# Binder substitutions against an RluA family pseudouridine synthase

The target was an RluA family pseudouridine synthase from Flavobacteriia.

Target sequence: MNSISKADILYEDPYLIAVNKPAGLMVEPDKFGNPSVVRQTELLLEKKPKMKTGLGVVHRLDRPVSGVLVFAKTPMALKSLNEQIRNRSVQKEYMALVSGQLTGSGKWTQSLRRSTDRKRAEICKDAGKDCQSAETRWKVSAHLSDQTLLTIQLKTGRFHQIRMHASANGHPIFGDEIYGGHSWKNTGIALHSSRYSFEHPKTGSLISIESPPPFLLSPADL

Starting binder: GKRSDREIAERLVVALEVVLRLKSRSGRESRRFRRRFRSSKARRRRIKNLKRLIRELLKYMERLRKRLKRRKNGKREARYLARALKKFKKQM

A model of the two together, with the target as the first chain:
């Protein structure tokens, strides 16, 4: 069973806590009582958060995605982090293992919307209702046979953005079957939030929190 | 399907390059955080965990290198791993 332990804590101070989210665990609780990252992280705290709702959720990762996830512990931190996300001053880096060969660097800029049943993202064919601009910047980090390891920088974080952009451009992410990715034997998909950088809510100093992608590190995956 | 010896060797080298880069960046951040936040157990645990991952990857590379060296068709990949191991140990 996927769970959060103290070994998954990447950073903690009085204002915020960052954890290494495992693939397969949703960020927020649902109405069915399924386990969630935020609630399990709360169980690791020595003192309850100063907010009635528990830890403040400021950003999310899709259930099958792993990596750095940051929570606010105070109302002031929540407000600061939400503002930084709104102003796009947070720096987000991902690593992804995609099918096929890419070279150099590039960007994918197709606009996206959520499907009518809300289960997936779609490329907008026309400028229309619910279409949102999106930009996914990528750089090749390595080639692994017929696979490419990408380092990805995001300015926008639309629903399933990297997953849909990768698929729409012919390079679906490994394990991401709803978007045409090859099946694999790991939990989740080969997409990992590898670095999250922001201004500390109290001090203003730059904080960068990093986590290596699990899909490169397991001997079973080799 | 099962990965070839070449694919396994290439993936190990890439994995170690990624982890070493992350450890280096985390070390620089640790020094800045010490001036702002005198200690963080989570930050030190993160760096310790990266060091453990590096050691485990190096051990796996060494075992694979030895196994491939004994195989008729694995000697080229064994030499590739030997050169990578030499390079990475110098970085530590």
């Amino acid at each position: 069973m996927n769970s959060i332990s103290k070994a998954d804590i990447l950073y903690e101070d009085p204002y915020l806590i960052a954890v290494n989210k495992p693939a397969g665990l949703m960020v927020e609780p649902d109405k069915f009582g399924n386990p969630s990252v935020v609630r399990q992280t709360e169980l690791l705290l020595e003192k309850k958060p100063k907010m009635k709702t528990g830890l403040g959720v400021v950003h999310r990762l899709d259930r099958p995605v792993s990596g750095v996830l940051v929570f606010a512990k105070t109302p002031m931190a929540l407000k600061s982090l939400n503002e930084q996300i709104r102003n796009r001053s947070v720096q987000k880096e991902y690593m992804a293992l995609v099918s096929g060969q890419l070279t150099g660097s590039g960007k994918w800029t197709q606009s996206l919307r959520r499907s009518t049943d809300r289960k997936r993202a779609e490329i907008c064919k026309d400028a229309g209702k619910d279409c949102q601009s999106a930009e996914t910047r990528w750089k090749v980090s390595a080639h692994l046979s017929d696979q490419t390891l990408l380092t990805i920088q995001l300015k926008t974080g639309r629903f399933h953005q990297i997953r849909m952009h990768a698929s729409a451009n012919g390079h679906p992410i490994f394990g991401d079957e709803i978007y045409g990715g090859h099946s694999w034997k790991n939990t989740g998909i080969a997409l990992h939030s590898s670095r999250y950088s922001f201004e500390h809510p109290k001090t203003g100093s730059l904080i960068s929190i990093e986590s290596p992608p699990p899909f490169l590190l397991s001997p079973a995956d080799l | 399907g099962k990965r070839s010896d070449r694919e396994i060797a290439e993936r190990l080298v890439v994995a170690l390059e990624v982890v070493l880069r992350l450890k280096s960046r985390s070390g620089r951040e640790s020094r800045r955080f010490r001036r702002r936040f005198r200690s963080s157990k989570a930050r030190r645990r993160r760096i310790k965990n990266l060091k453990r991952l590096i050691r485990e990857l190096l051990k796996y590379m060494e075992r694979l290198r030895k196994r491939l060296k004994r195989r008729k068709n694995g000697k080229r990949e064994a030499r590739y791993l030997a050169r990578a191991l030499k390079k990475f140990k110098k970085q530590m």

Every structure and every effect on binding described here came from computational prediction, not from measurement.

## 1. Phe37 and Ala42

This mutant had tyrosine in place of the binder's loop residue Phe37, which lay against target His200 and Thr203, and asparagine in place of Ala42, which touched target Ile9 and Tyr11 from helix 2. The pair was computed to be neutral, so the parent sequence stayed.

Tyr37 hydrogen-bonded to target Tyr11 and leaned on Ile207, while Asn42 kept the Tyr11 contact and bonded to the Glu12 backbone. The new bonds may only have made up for the packing they displaced.

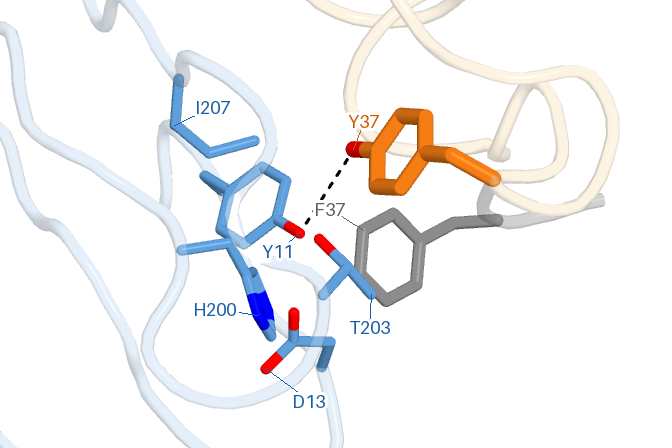
Tyrosine in place of Phe37 near target Tyr11, His200, Thr203 and Ile207, with the old side chain gray, the new one orange and target residues blue. These views use one predicted model apiece and draw its polar contacts as dashes; the discussion ignores those that don't recur across predictions.

## 2. Arg46

Next came glutamine in place of Arg46, a helix 2 residue that rested on target Leu10 and hydrogen-bonded to its backbone. The result was a predicted gain, and this became the parent sequence.

Gln46 bonded instead to the target backbone at Ser208 and Glu210. A shorter, neutral amide probably suited the exposed edge of that strand.

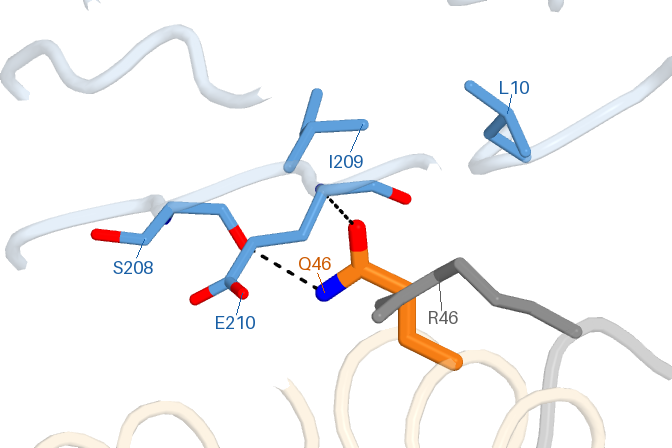
Glutamine in place of Arg46, with target Leu10, Ser208, Ile209 and Glu210.

## 3. Phe33

Isoleucine went in place of Phe33, which contacted target Leu206 from helix 1. Predicted binding hardly changed, and Phe33 was kept.

Ile33 settled against target Tyr11 and Ile207, while binder Glu29 lost its salt bridge to target Arg195. Either hydrophobic side chain apparently served here.

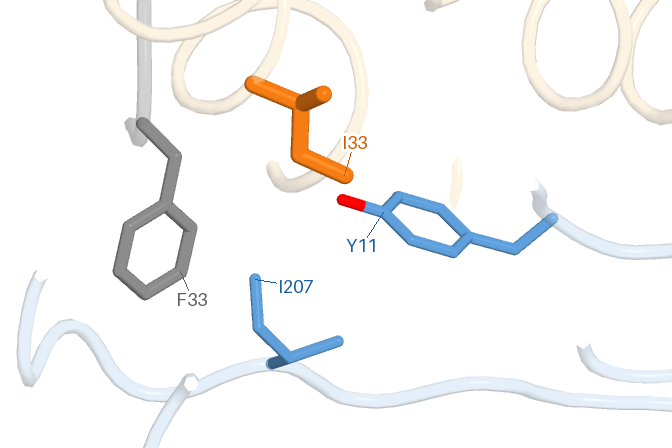
Isoleucine in place of Phe33 beside target Tyr11 and Ile207, with the old binder overlaid on the new pose.

## 4. Arg45

This mutant carried asparagine in place of Arg45, which grazed target Tyr11 and Glu12 from helix 2. The substitution was computed to be neutral and was not adopted.

Asn45 made no consistent target contact, suggesting that the arginine had contributed little in this pose.

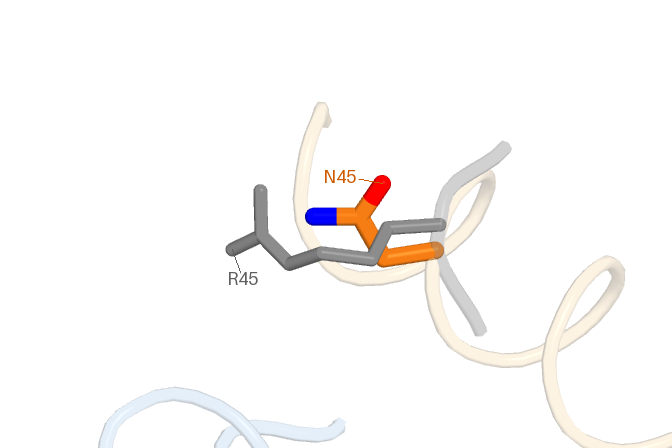
Asparagine in place of Arg45, with the old binder overlaid on the new pose and no target residue near enough to draw.

## 5. Val14

Tyrosine was put in place of Val14, which sat against target Ala142 and Leu144 from helix 1. A large predicted loss followed, and the parent sequence stood.

The binder could no longer be placed reliably on the target. Most likely the ring needed more room than this hydrophobic spot offered.

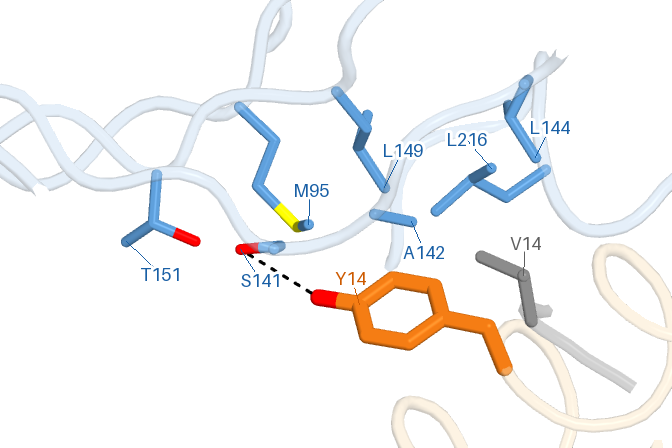
Tyrosine in place of Val14, among target residues including Met95, Ala142, Leu144 and Leu149.

## 6. Glu10 and Leu22

Helix 1 received arginine in place of Glu10, which brushed target Leu144, and tyrosine in place of Leu22, which touched target Pro212. Together they were computed to be favorable, and both entered the parent sequence.

The binder shifted. Arg10 hydrogen-bonded to the target's His143 backbone, while Tyr22 spread over target Met95 and Glu210 through Pro213 and bonded to Ser194. The added bonds or broader packing could explain the gain, but neither substitution was tested alone.

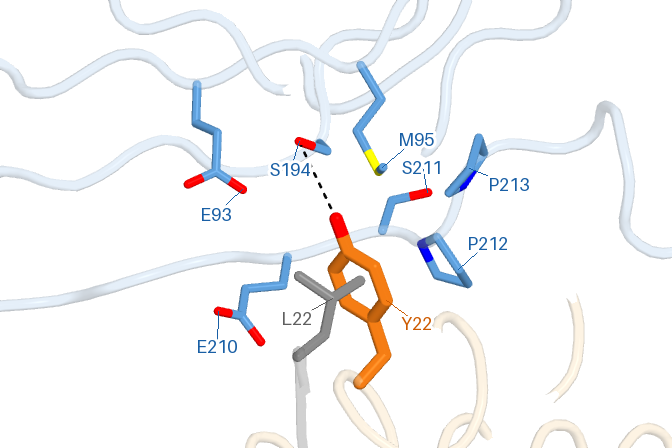
Tyrosine in place of Leu22, with target Met95, Ser194 and Glu210 through Pro213.

## 7. Ile8

Tryptophan in place of Ile8 altered a helix 1 residue in light contact with target Leu222. It was computed to be unfavorable and was dropped.

Trp8 lay against target Pro219 and Leu222, but binder Arg3 lost Leu222 and Ala15 traded target Leu217 for Leu216. The bulky ring may have disturbed its neighbors' fit.

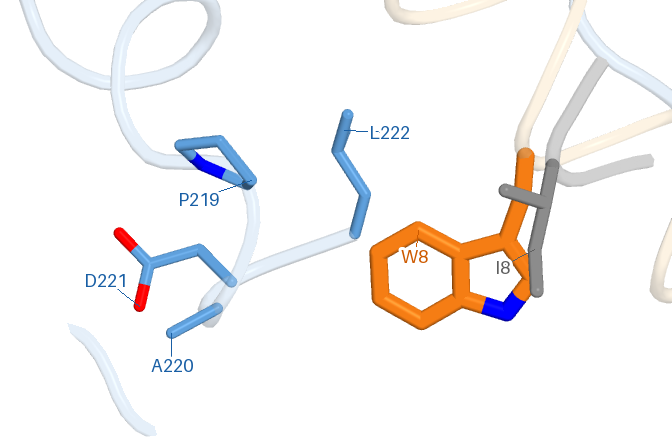
Tryptophan in place of Ile8, beside target Pro219 through Leu222.

## 8. Tyr22 and Gln46

This mutant combined lysine in place of Tyr22, which covered target Met95 and Glu210 through Pro213, with isoleucine in place of Gln46, which bonded to the target's Glu210 backbone. The predicted loss was large, and neither was retained.

Lys22 formed a salt bridge with target Glu93 and still touched Glu210, but gave up the other packing and the Ser194 bond. Ile46, whose side chain cannot hydrogen-bond, only skimmed target Leu10. The salt bridge apparently did not compensate, though the blame could not be divided between the substitutions.

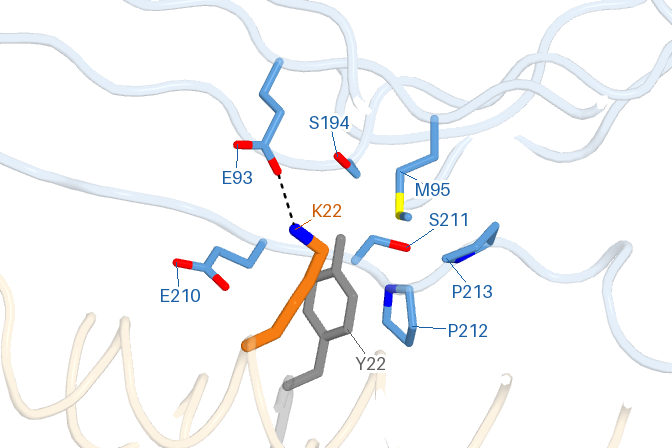
Lysine in place of Tyr22, with target Glu93, Met95, Ser194 and Glu210 through Pro213.

## 9. Arg36

Lysine was tried in place of Arg36, a helix 1 residue at the fringe of target Thr203 and Ser205. Predicted binding stayed about level, leaving the parent sequence unchanged.

Lys36 just reached target Ser205. Exchanging positive side chains at such a loose contact probably mattered little.

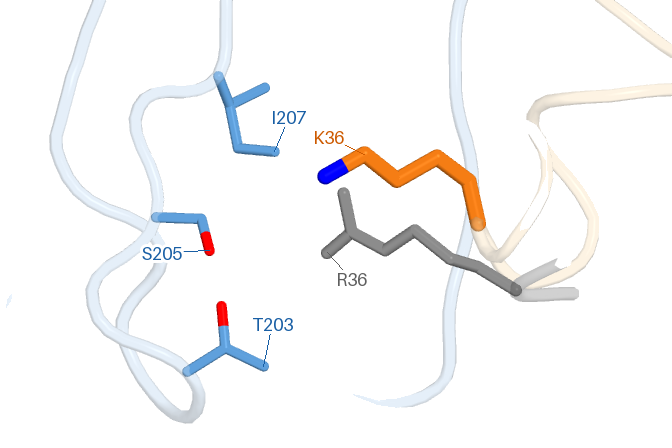
Lysine in place of Arg36, near target Thr203, Ser205 and Ile207.

## 10. Glu7 and Ala42

Here phenylalanine went in place of Glu7, which grazed target Ser145 from helix 1, and glycine in place of Ala42, which rested on target Ile9 and Leu10. The combination gave a predicted loss and was set aside.

Phe7 contacted target Leu144, Ser145 and Gln147, but binder Arg11 lost its hydrogen bond to Gln147. Gly42 kept only faint contacts. The ring may have displaced Arg11, or glycine may have weakened the packing and the helix.

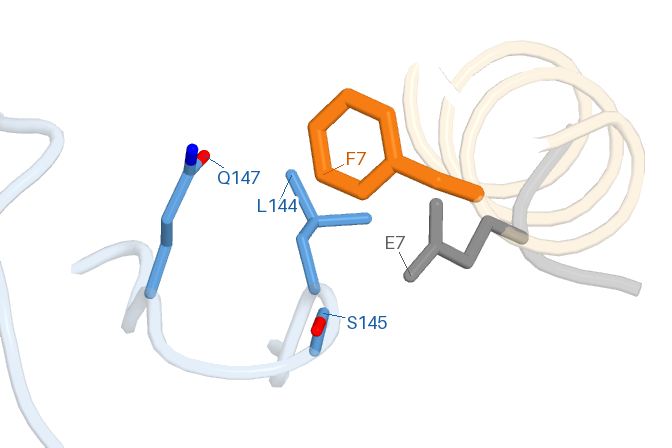
Phenylalanine in place of Glu7, with target Leu144, Ser145 and Gln147.

## 11. Val14

This mutant had tryptophan in place of Val14, still seated against target Ala142 and Leu144. It was computed to be strongly unfavorable, so valine remained.

As with tyrosine, no dependable binding arrangement emerged, reinforcing the inference that this site had no room for large rings.

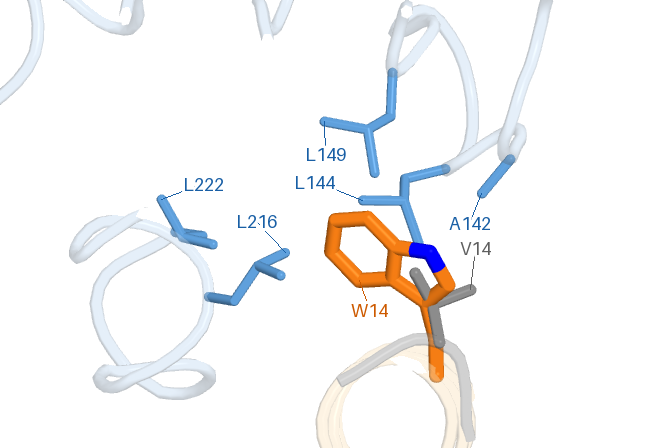
Tryptophan in place of Val14, among target residues including Ala142, Leu144, Leu149 and Leu216.

## 12. Val18

Leucine went in place of Val18, which touched target Pro213 and Leu217 from helix 1. Neither gain nor loss was predicted, and Val18 stayed.

Leu18 kept target Pro213 and exchanged Leu217 for Met95, which looked like an even hydrophobic trade.

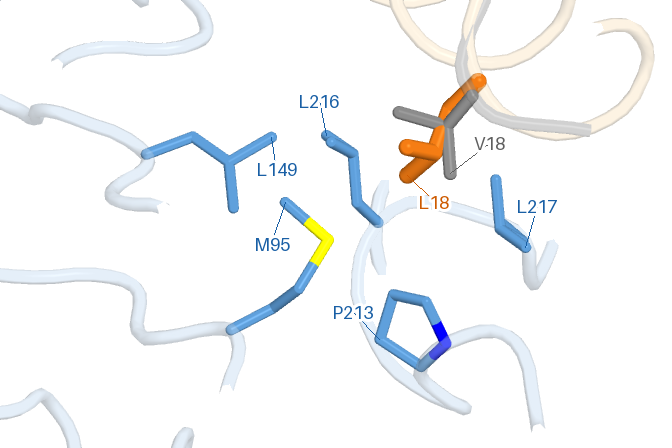
Leucine in place of Val18, with target Met95, Leu149, Pro213, Leu216 and Leu217.

## 13. Leu53

Phenylalanine in place of Leu53 changed a helix 2 residue lying against target Leu217. The mutant showed a predicted loss and was not carried forward.

Phe53 still touched target Leu217, and the contacts offered no clear explanation.

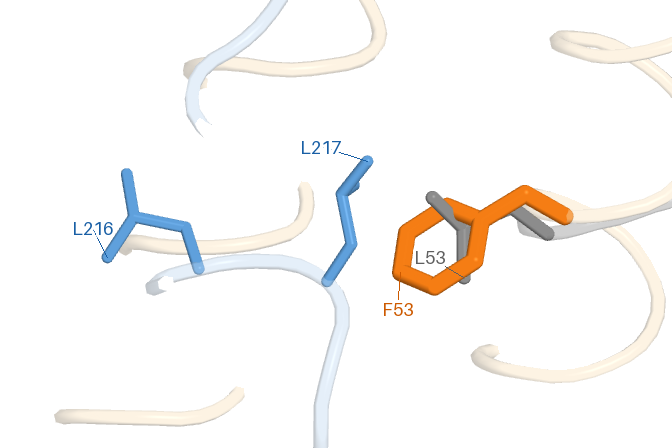
Phenylalanine in place of Leu53, beside target Leu216 and Leu217.

## 14. Ala15 and Tyr60

Glutamine was put in place of Ala15, which met target Leu217 from helix 1, and lysine in place of Tyr60, which lay on target Pro219 and Leu222 from helix 2. The pair was computed to be favorable and joined the parent sequence.

The binder repositioned. Gln15 contacted target Leu216 and Leu217 and hydrogen-bonded to the Pro213 backbone, while Lys60 retained Leu222. Binder Arg3 gained a salt bridge to target Asp221. These polar contacts may have helped, but neither substitution could be credited alone.

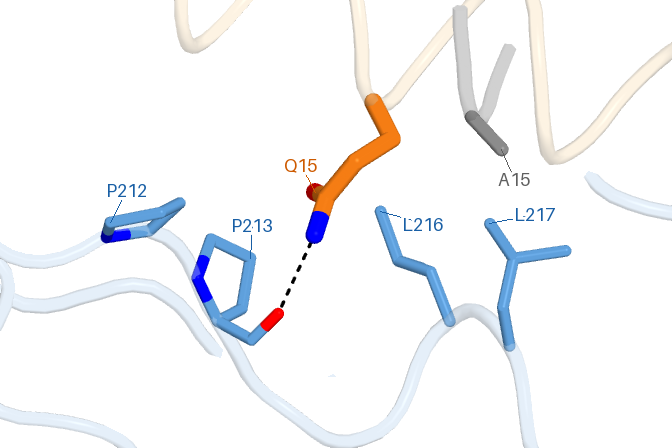
Glutamine in place of Ala15, with target Pro212, Pro213, Leu216 and Leu217.

## 15. Tyr22

Valine went in place of Tyr22, which by now touched target Glu210, Ser211 and Pro212. This brought a predicted gain and was kept.

Val22 held the same contacts. Binder Arg32 gained a hydrogen bond to the target's Leu206 backbone and Phe33 reached target Ile207, although binder Arg25 lost its salt bridge to target Glu93. In the shifted pose, a smaller side chain may have let helix 1 settle closer to the strand.

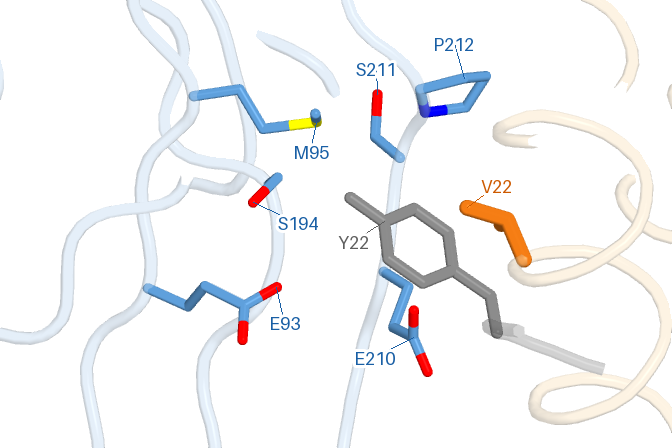
Valine in place of Tyr22, with target Glu93, Met95, Ser194 and Glu210 through Pro212.

## What the predictions favored

The best design carried Arg10, Gln15, Val22, Gln46 and Lys60. It showed a large predicted gain over the start, with a confidently modelled interface.

Final binder: GKRSDREIARRLVVQLEVVLRVKSRSGRESRRFRRRFRSSKARRRQIKNLKRLIRELLKKMERLRKRLKRRKNGKREARYLARALKKFKKQM

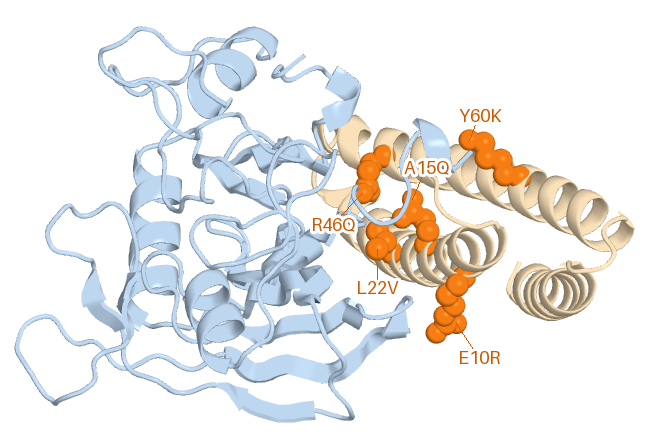
The final complex, with the target pale blue, the binder pale orange and side chains that differ from the start as orange spheres.

The predictions favored compact hydrophobic side chains along helix 1: Val14 against target Ala142, valine or leucine at 18 by target Met95, and Val19 and Val22 on target Pro212. Binder Leu12 and Gln15 covered target Leu217, while Phe33 and Phe37 extended the interface to target Ile207 and His200, with isoleucine also tolerated at 33.

Polar contacts surrounded this core. Glutamine at 46 was favored for bonding to the target's Glu210 backbone, and binder Arg3, Arg11 and Arg25 paired with target Asp221, Gln147 and Glu210, respectively. Positions 36 and 45 tolerated the polar replacements tried.

The predictions argued most strongly against large aromatics at 14 and against combining Lys22 with Ile46. They also disfavored tryptophan at 8, phenylalanine at 53, and Phe7 together with Gly42.